Side-chain requirements of a minibinder against an SGNH hydrolase-type esterase

The site posed a problem of mixed chemistry: one small binder had to cover a largely hydrophobic N-terminal helix while also satisfying charged side chains and polar loops with exposed backbone. The target was an SGNH hydrolase-type esterase domain-containing protein from the PVC group, and the binder was a minibinder of 63 residues. All structures and changes in binding were computed predictions, and none was measured in the laboratory.

Target sequence: MTIDTFIVRAFALFAGAGLIAAQPASQPTTPPPASPVAPAAPKAVTPEFHEGTQGRHDRFNEISKRGEVRLVFLGDSITQGWEGGGKEIWARRYEARKAANFGVSGDRTEHVLWRLDHGNFDGLKPALIVVMIGTNNTGHRKDPAGETAAGVRAILDRLRAKCPDSKVLLLGVFPRGEKPDDPMRVLNEQVNALIAKLADSTNIFYKDIGAKFLDDKGVLKNDLMPDFLHPNAKGYEVWADAIEADVARLMGETK

Starting binder: GLFDELPDDLSDEVKRILRLWEQTFDDDAESDEGDYTQEEAWEMLEGFSDEEKRKARKLMQLF

This is the structural model for those sequences.
Amino acid sequence: MTIDTFIVRAFALFAGAGLIAAQPASQPTTPPPASPVAPAAPKAVTPEFHEGTQGRHDRFNEISKRGEVRLVFLGDSITQGWEGGGKEIWARRYEARKAANFGVSGDRTEHVLWRLDHGNFDGLKPALIVVMIGTNNTGHRKDPAGETAAGVRAILDRLRAKCPDSKVLLLGVFPRGEKPDDPMRVLNEQVNALIAKLADSTNIFYKDIGAKFLDDKGVLKNDLMPDFLHPNAKGYEVWADAIEADVARLMGETK
Amino acid sequence: GLFDELPDDLSDEVKRILRLWEQTFDDDAESDEGDYTQEEAWEMLEGFSDEEKRKARKLMQLF
Repeated sequence: MTIDTFIVRAFALFAGAGLIAAQPASQPTTPPPASPVAPAAPKAVTPEFHEGTQGRHDRFNEISKRGEVRLVFLGDSITQGWEGGGKEIWARRYEARKAANFGVSGDRTEHVLWRLDHGNFDGLKPALIVVMIGTNNTGHRKDPAGETAAGVRAILDRLRAKCPDSKVLLLGVFPRGEKPDDPMRVLNEQVNALIAKLADSTNIFYKDIGAKFLDDKGVLKNDLMPDFLHPNAKGYEVWADAIEADVARLMGETK
Repeated sequence: GLFDELPDDLSDEVKRILRLWEQTFDDDAESDEGDYTQEEAWEMLEGFSDEEKRKARKLMQLF
């Protein structure tokens, strides 16, 4: 099996179906039926368990029940990596703030929705929740930006309902791919254009730090993200520095 | 996991690096190889051809 065949199989697995038949080049222009069946909701807004992650999910529910956390990072592998390449920066910047890492590798928006529906945050009243999610909707399925943005909105709605006194710092999804014309880079930028509009300036605040990872030609800095997606330790320091003023302000710290 | 059966056009050494990369995201992975870090995976990969590095990076991005 070649790498290209492997990637095609991986995308089919992430889509939750076998081979997706290509539609004809022309699309029908006929109007909907007189009594239309509503289209199925996008996968991005339909809560789904992420197989193989039950142990990590259960630990997040234990942390949630204790109710001692003041700062939560919520996301995917890039958020989980605060326990990897980001470990020393996390210890210095976030442990004293009573922070918890709710990142799960490979999570899409629907996986975070499932976790929120199955105990995550139950019992928590954090001062701040930092959210970055959607790159796996891009990387696994190439979800249309509007579907990923709807998934992000659904996550924020749940956080608002569960944690009405918490502030949310919504981050733009980080750039991926080496060059600025990479299709997944462009798709993440399109998601960011939509999710920026979800900020309300009272409970939900938006920040896009993606430019910090790019050179002056828009090329992703290899010395910050060696695989053009995941930060190394230097990349995590760039992240921590870029949001420090926002974290301090939104947590009510008087520096 | 996703990397149980990797592509045949990768060397066995690159396949081992990728499987250890996958394990860096698993809380329940055995600790004997738990000192293996993502930075060590990238460092070990630098010793391979540009083609092998590009292929490995593509697969790393699935996580």

Each candidate carried substitutions in the baseline, the best binder up to that point.

The first candidate, P7->S/L10->V, was predicted to be, in a word, worse. In the binder's N-terminal loop, P7 had rested against target T2, I3 and F6, and L10 against target I3. Neither replacement kept a steady contact. The pose shifted, and binder F3 and L6 left target F6, suggesting that the loop's nonpolar residues held the target helix as a group.

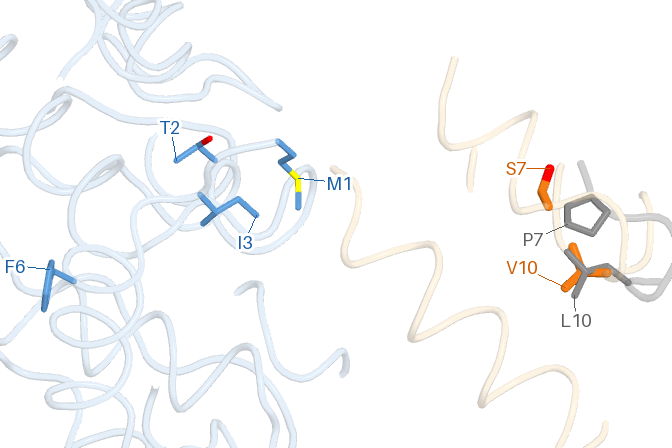
P7->S/L10->V near target M1, T2, I3 and F6, with old side chains gray, new ones orange and target residues blue. In every panel, a dashed line is a polar contact in that particular model; the discussion ignores those that don't recur across predictions.

Under L10->I/E39->I, interaction with the target was expected to be disfavoured. Binder I10 only grazed target I3, while I39, in helix 2, settled against target G85 and A233. Binder L6 again lost target F6. Both β-branched replacements for L10 had loosened its contact, so leucine's shape may have mattered, although neither was tested alone.

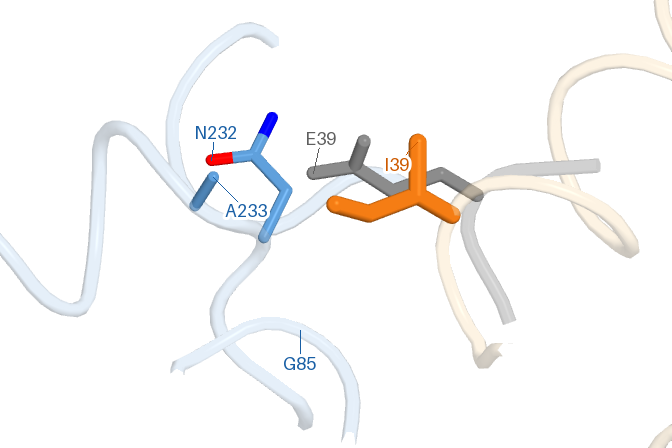
E39->I beside target G85, N232 and A233.

The verdict on L6->I/D28->W/Q61->M was far poorer predicted binding. The candidate could not be placed reliably, leaving only the old contacts to interpret. Binder L6 had touched target F6, and binder D28 had formed a salt bridge with target R59. In helix 3, binder Q61 had hydrogen-bonded to the backbone of target D227. Tryptophan and methionine could not reproduce these polar interactions, which plausibly contributed.

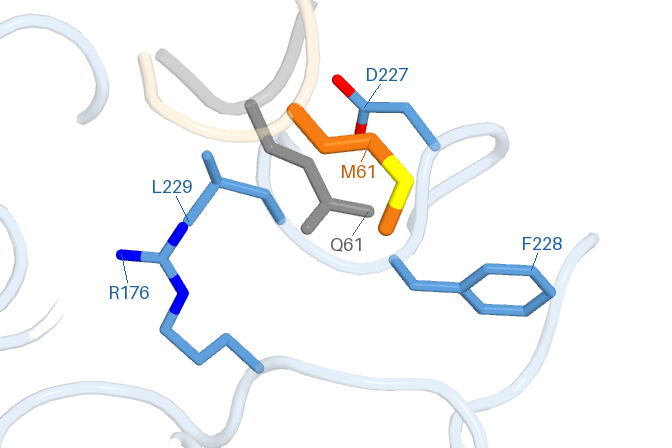
Q61->M beside target R176, D227, F228 and L229.

For the mutant D9->S/F25->Y, modelled binding was enhanced, and it became the baseline. In helix 1, binder Y25 kept the contacts with target S77 and S105 and lay against target Q80, while binder T24 gained contacts with target Q80 and G84. Binder S9 lost the aspartate's hydrogen bond to the backbone of target I3. Tyrosine, a ring with a hydroxyl suited to polar surroundings, seemed the likelier contributor, but its effect was not isolated.

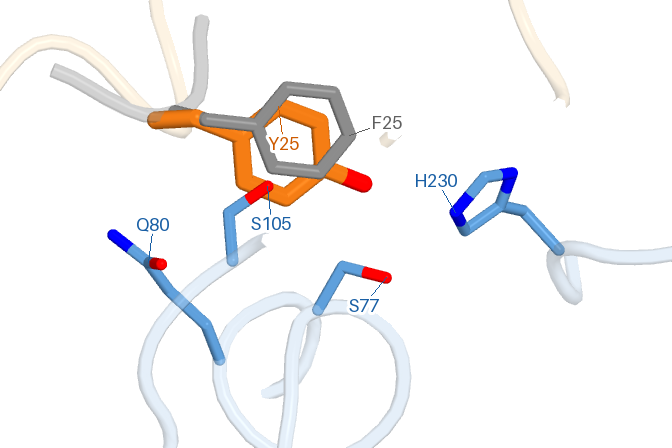
F25->Y among target S77, Q80, S105 and H230.

With W21->F/F63->L on the binder, predicted binding was down against the baseline. Binder W21, in helix 1, had leaned on target H230, which F21 did not steadily reach here. At the binder's C-terminus, L63 kept backbone hydrogen bonds to target S77 and S105 but lost the one to G106. Either loss could have been responsible.

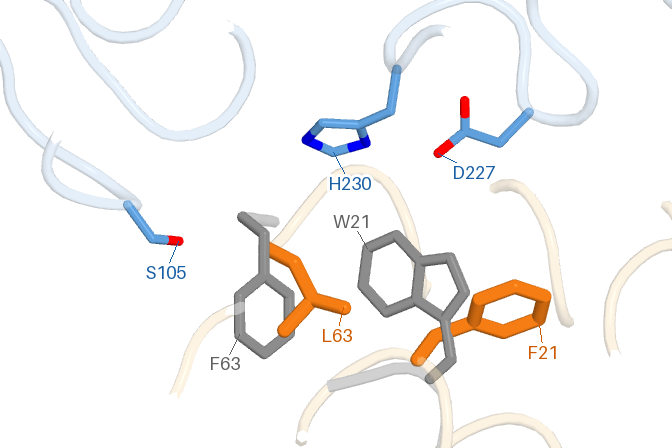
W21->F/F63->L near target S105, D227 and H230.

In silico, the affinity of W21->N/T24->N/D35->K declined sharply relative to the baseline, and no dependable arrangement emerged. Binder N21 offered no ring to target H230, and the binder threonine that had touched target G84 was gone. Binder D35 had lain at the edge of target K87, so a lysine there may have introduced repulsion.

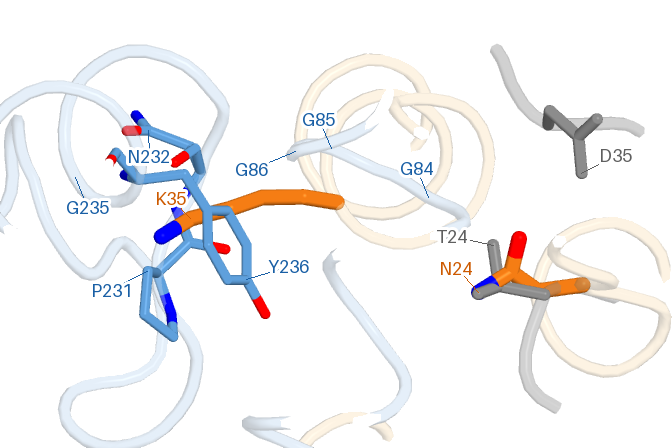
T24->N/D35->K laid onto the earlier pose, near target G84, G85, P231 and N232.

In brief, the prediction for Y25->F/Q61->A was far worse. Its binding mode was uncertain. Phenylalanine at binder position 25 had supported a defined pose in the starting design, which cast more suspicion on alanine, a side chain unable to hydrogen-bond to target D227 and probably too short to reach target L229.

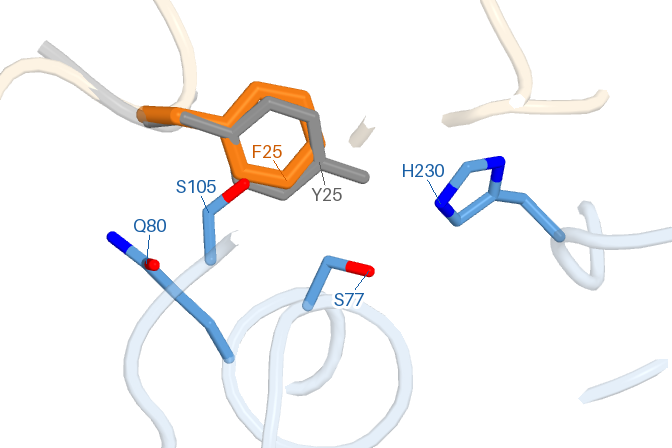
Y25->F laid onto the earlier pose, among target S77, Q80, S105 and H230.

Under D27->E/D35->S/L62->E, the computed interaction was strongly disfavoured, with no reliable placement. Binder D27, in the loop after helix 1, had touched target R56 and paired with target R59; glutamate kept the charge but lengthened its reach. Binder L62 had only brushed target H140, so its contacts explained little, although a charge near the target's hydrophobic helix may have been costly.

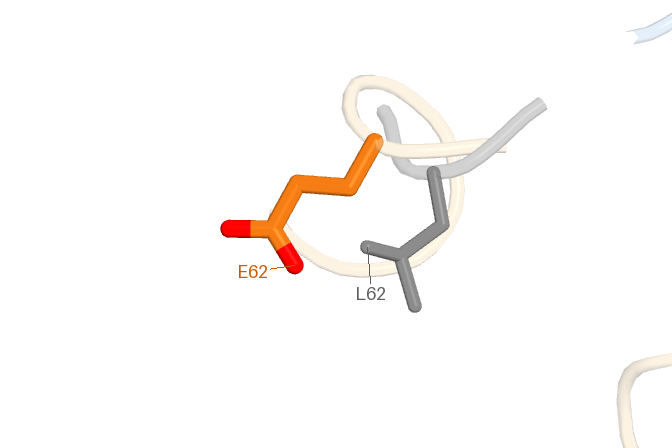
L62->E laid onto the earlier pose, with no target residue close enough to be drawn.

The result for Q38->R/Q61->F/F63->E was much poorer predicted binding, and the complex was left unresolved. Binder Q38 had scarcely met target G85. Binder F61 lacked the amide that had bonded to target D227, while E63 added charge where the binder's backbone had met target S77, S105 and G106. Either C-terminal change might have disturbed these hydrogen bonds.

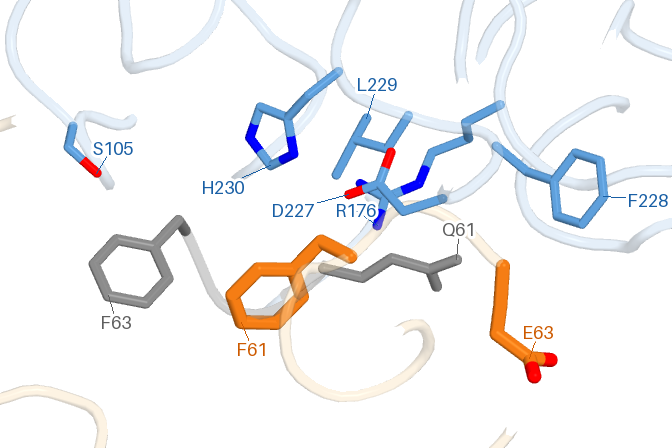
Q61->F/F63->E laid onto the earlier pose, near target S105, R176, D227 and L229.

For the mutant W21->F/W42->F, predicted binding was enhanced, and both substitutions were carried forward. This time binder F21 reached target H230, and F42, in helix 2, retained the contacts with target P226, D227 and N232. Binder Q38 gained a hydrogen bond to the backbone of target P231, although binder T24 and E39 lost contacts. The smaller rings apparently sufficed, and may have let the helices settle differently.

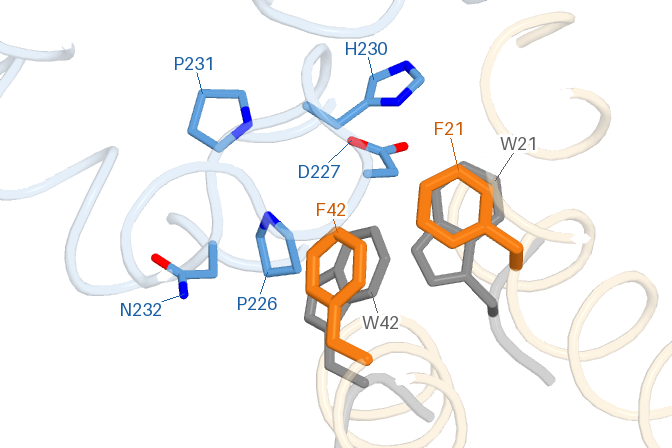
W21->F/W42->F beside target P226, D227, H230, P231 and N232.

With R57->Q/F63->L on the binder, modelled binding fell far below the baseline, and no pose could be trusted. In helix 3, binder R57 had hydrogen-bonded to target N222 and the backbone of P226, and lain along target D227 and F228. Binder F63 had held target S77, S105 and G106 through its backbone. Altering both attachments together may have been too disruptive.

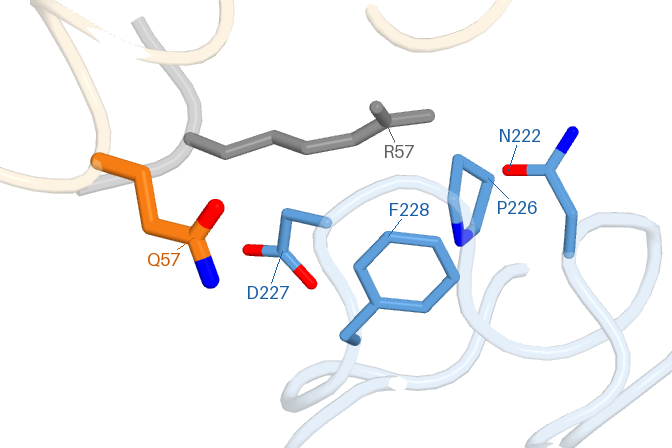
R57->Q laid onto the earlier pose, near target N222, P226, D227 and F228.

The computed affinity of Y25->F/D27->P/E40->D declined steeply relative to the baseline, leaving the geometry uncertain. Binder D27 had formed salt bridges with target R56 and R59; proline removed the charge and would have constrained the loop, a plausible cause. The candidate also lacked the tyrosine hydroxyl near target Q80, whereas binder E40 had made no lasting contact.

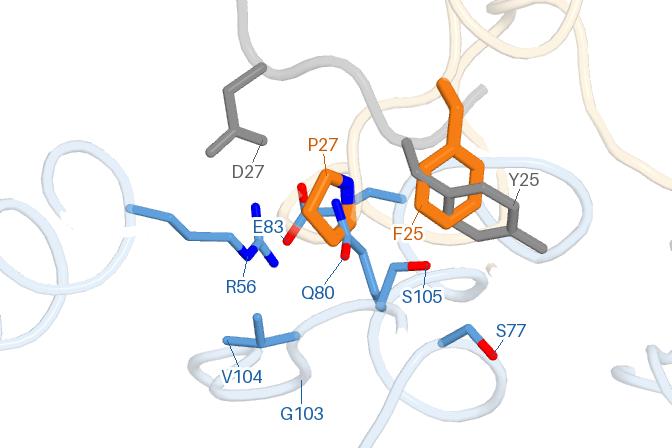
Y25->F/D27->P laid onto the earlier pose, near target R56, S77, Q80, E83 and S105.

Put briefly, D27->T/E46->R/M60->R was predicted to be much worse, and it found no settled position. The binder lost the carboxylate facing target R56 and R59, the glutamate bonded to target N222, and the methionine against target D227. The shift toward positive charge probably suited the target's arginines poorly, though added bulk could also have interfered.

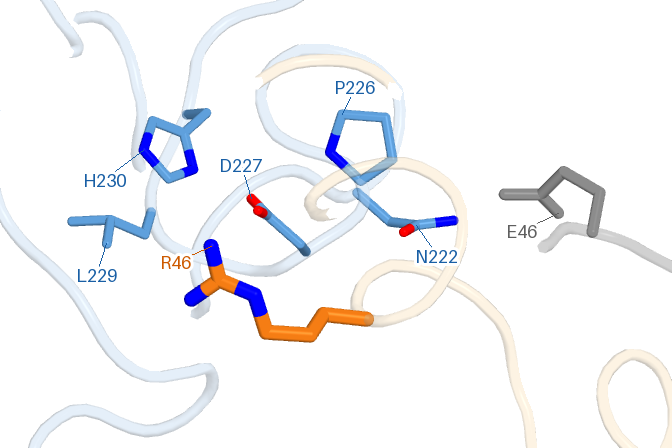
E46->R laid onto the earlier pose, near target N222, P226 and D227.

Under S9->E/E39->D/R57->Q, interaction was predicted to be favoured, and all three substitutions entered the baseline. Binder E9 restored a hydrogen bond to the backbone of target I3 and lay against that residue, while binder L2 and P7 regained contacts with the target's N-terminus. Binder D39, replacing a disengaged glutamate, met target N232 and bonded to the backbone of A233. Binder Q57 kept target P226 and D227 but gave up N222 and F228. Arginine was therefore dispensable in this setting, though the other gains may have masked a cost.

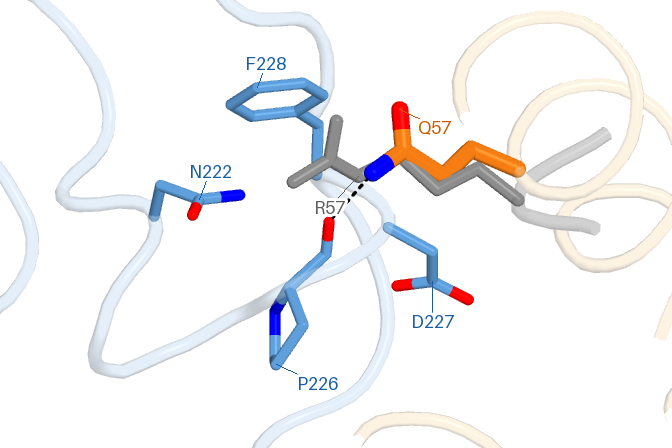
R57->Q beside target N222, P226, D227 and F228.

The verdict on T24->S/F63->L was that predicted binding was essentially unaffected, and the baseline stood. Neither residue at binder position 24 held a steady contact. Binder L63 kept backbone hydrogen bonds to target S77 and G106 while losing S105. Reliance on the backbone might explain this tolerance, although leucine had also appeared in poorer candidates.

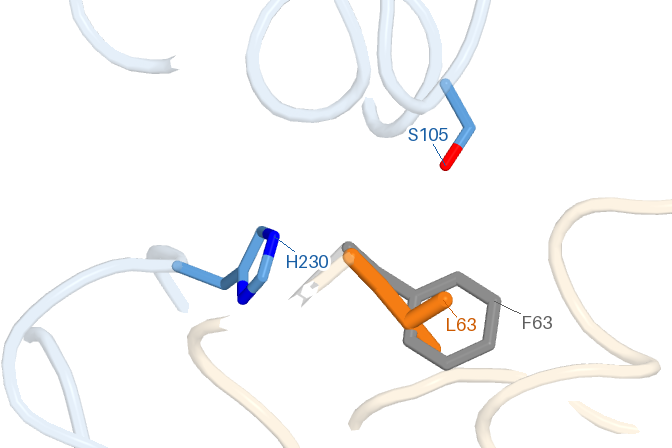
F63->L near target S105 and H230.

The best design overall was thus the S9->E/E39->D/R57->Q candidate, which differed from the start by D9->E/W21->F/F25->Y/E39->D/W42->F/R57->Q. It was predicted to bind far better than the start, with a confidently modelled interface.

Final binder: GLFDELPDELSDEVKRILRLFEQTYDDDAESDEGDYTQDEAFEMLEGFSDEEKRKAQKLMQLF

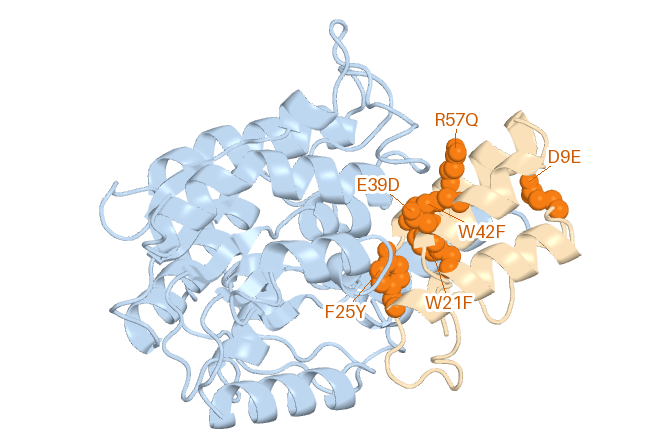
The final complex, with the target pale blue, the binder pale orange and side chains that differ from the start as orange spheres.

Because substitutions always came in groups, the preferences of single positions remained inferences. Against the target's N-terminal helix, the predictions favoured nonpolar binder residues L2, F3, L6, P7, L10, L59 and L62, with E9 bonding to target backbone. They favoured phenylalanine at binder positions 21 and 42, against target H230 and P226, and tyrosine at 25, beside target Q80. The preferred polar attachments were binder D27 at target R56 and R59, binder D39 at target A233, binder Q57 and Q61 at the backbone of target P226 and D227, and the backbone of binder F63 at target S77, S105 and G106. On the binder, the predictions argued against disturbing P7 or L10, removing the ring at 21, replacing D27 or Q61, placing acidic side chains at 62 or 63, and adding positive charge along the interface.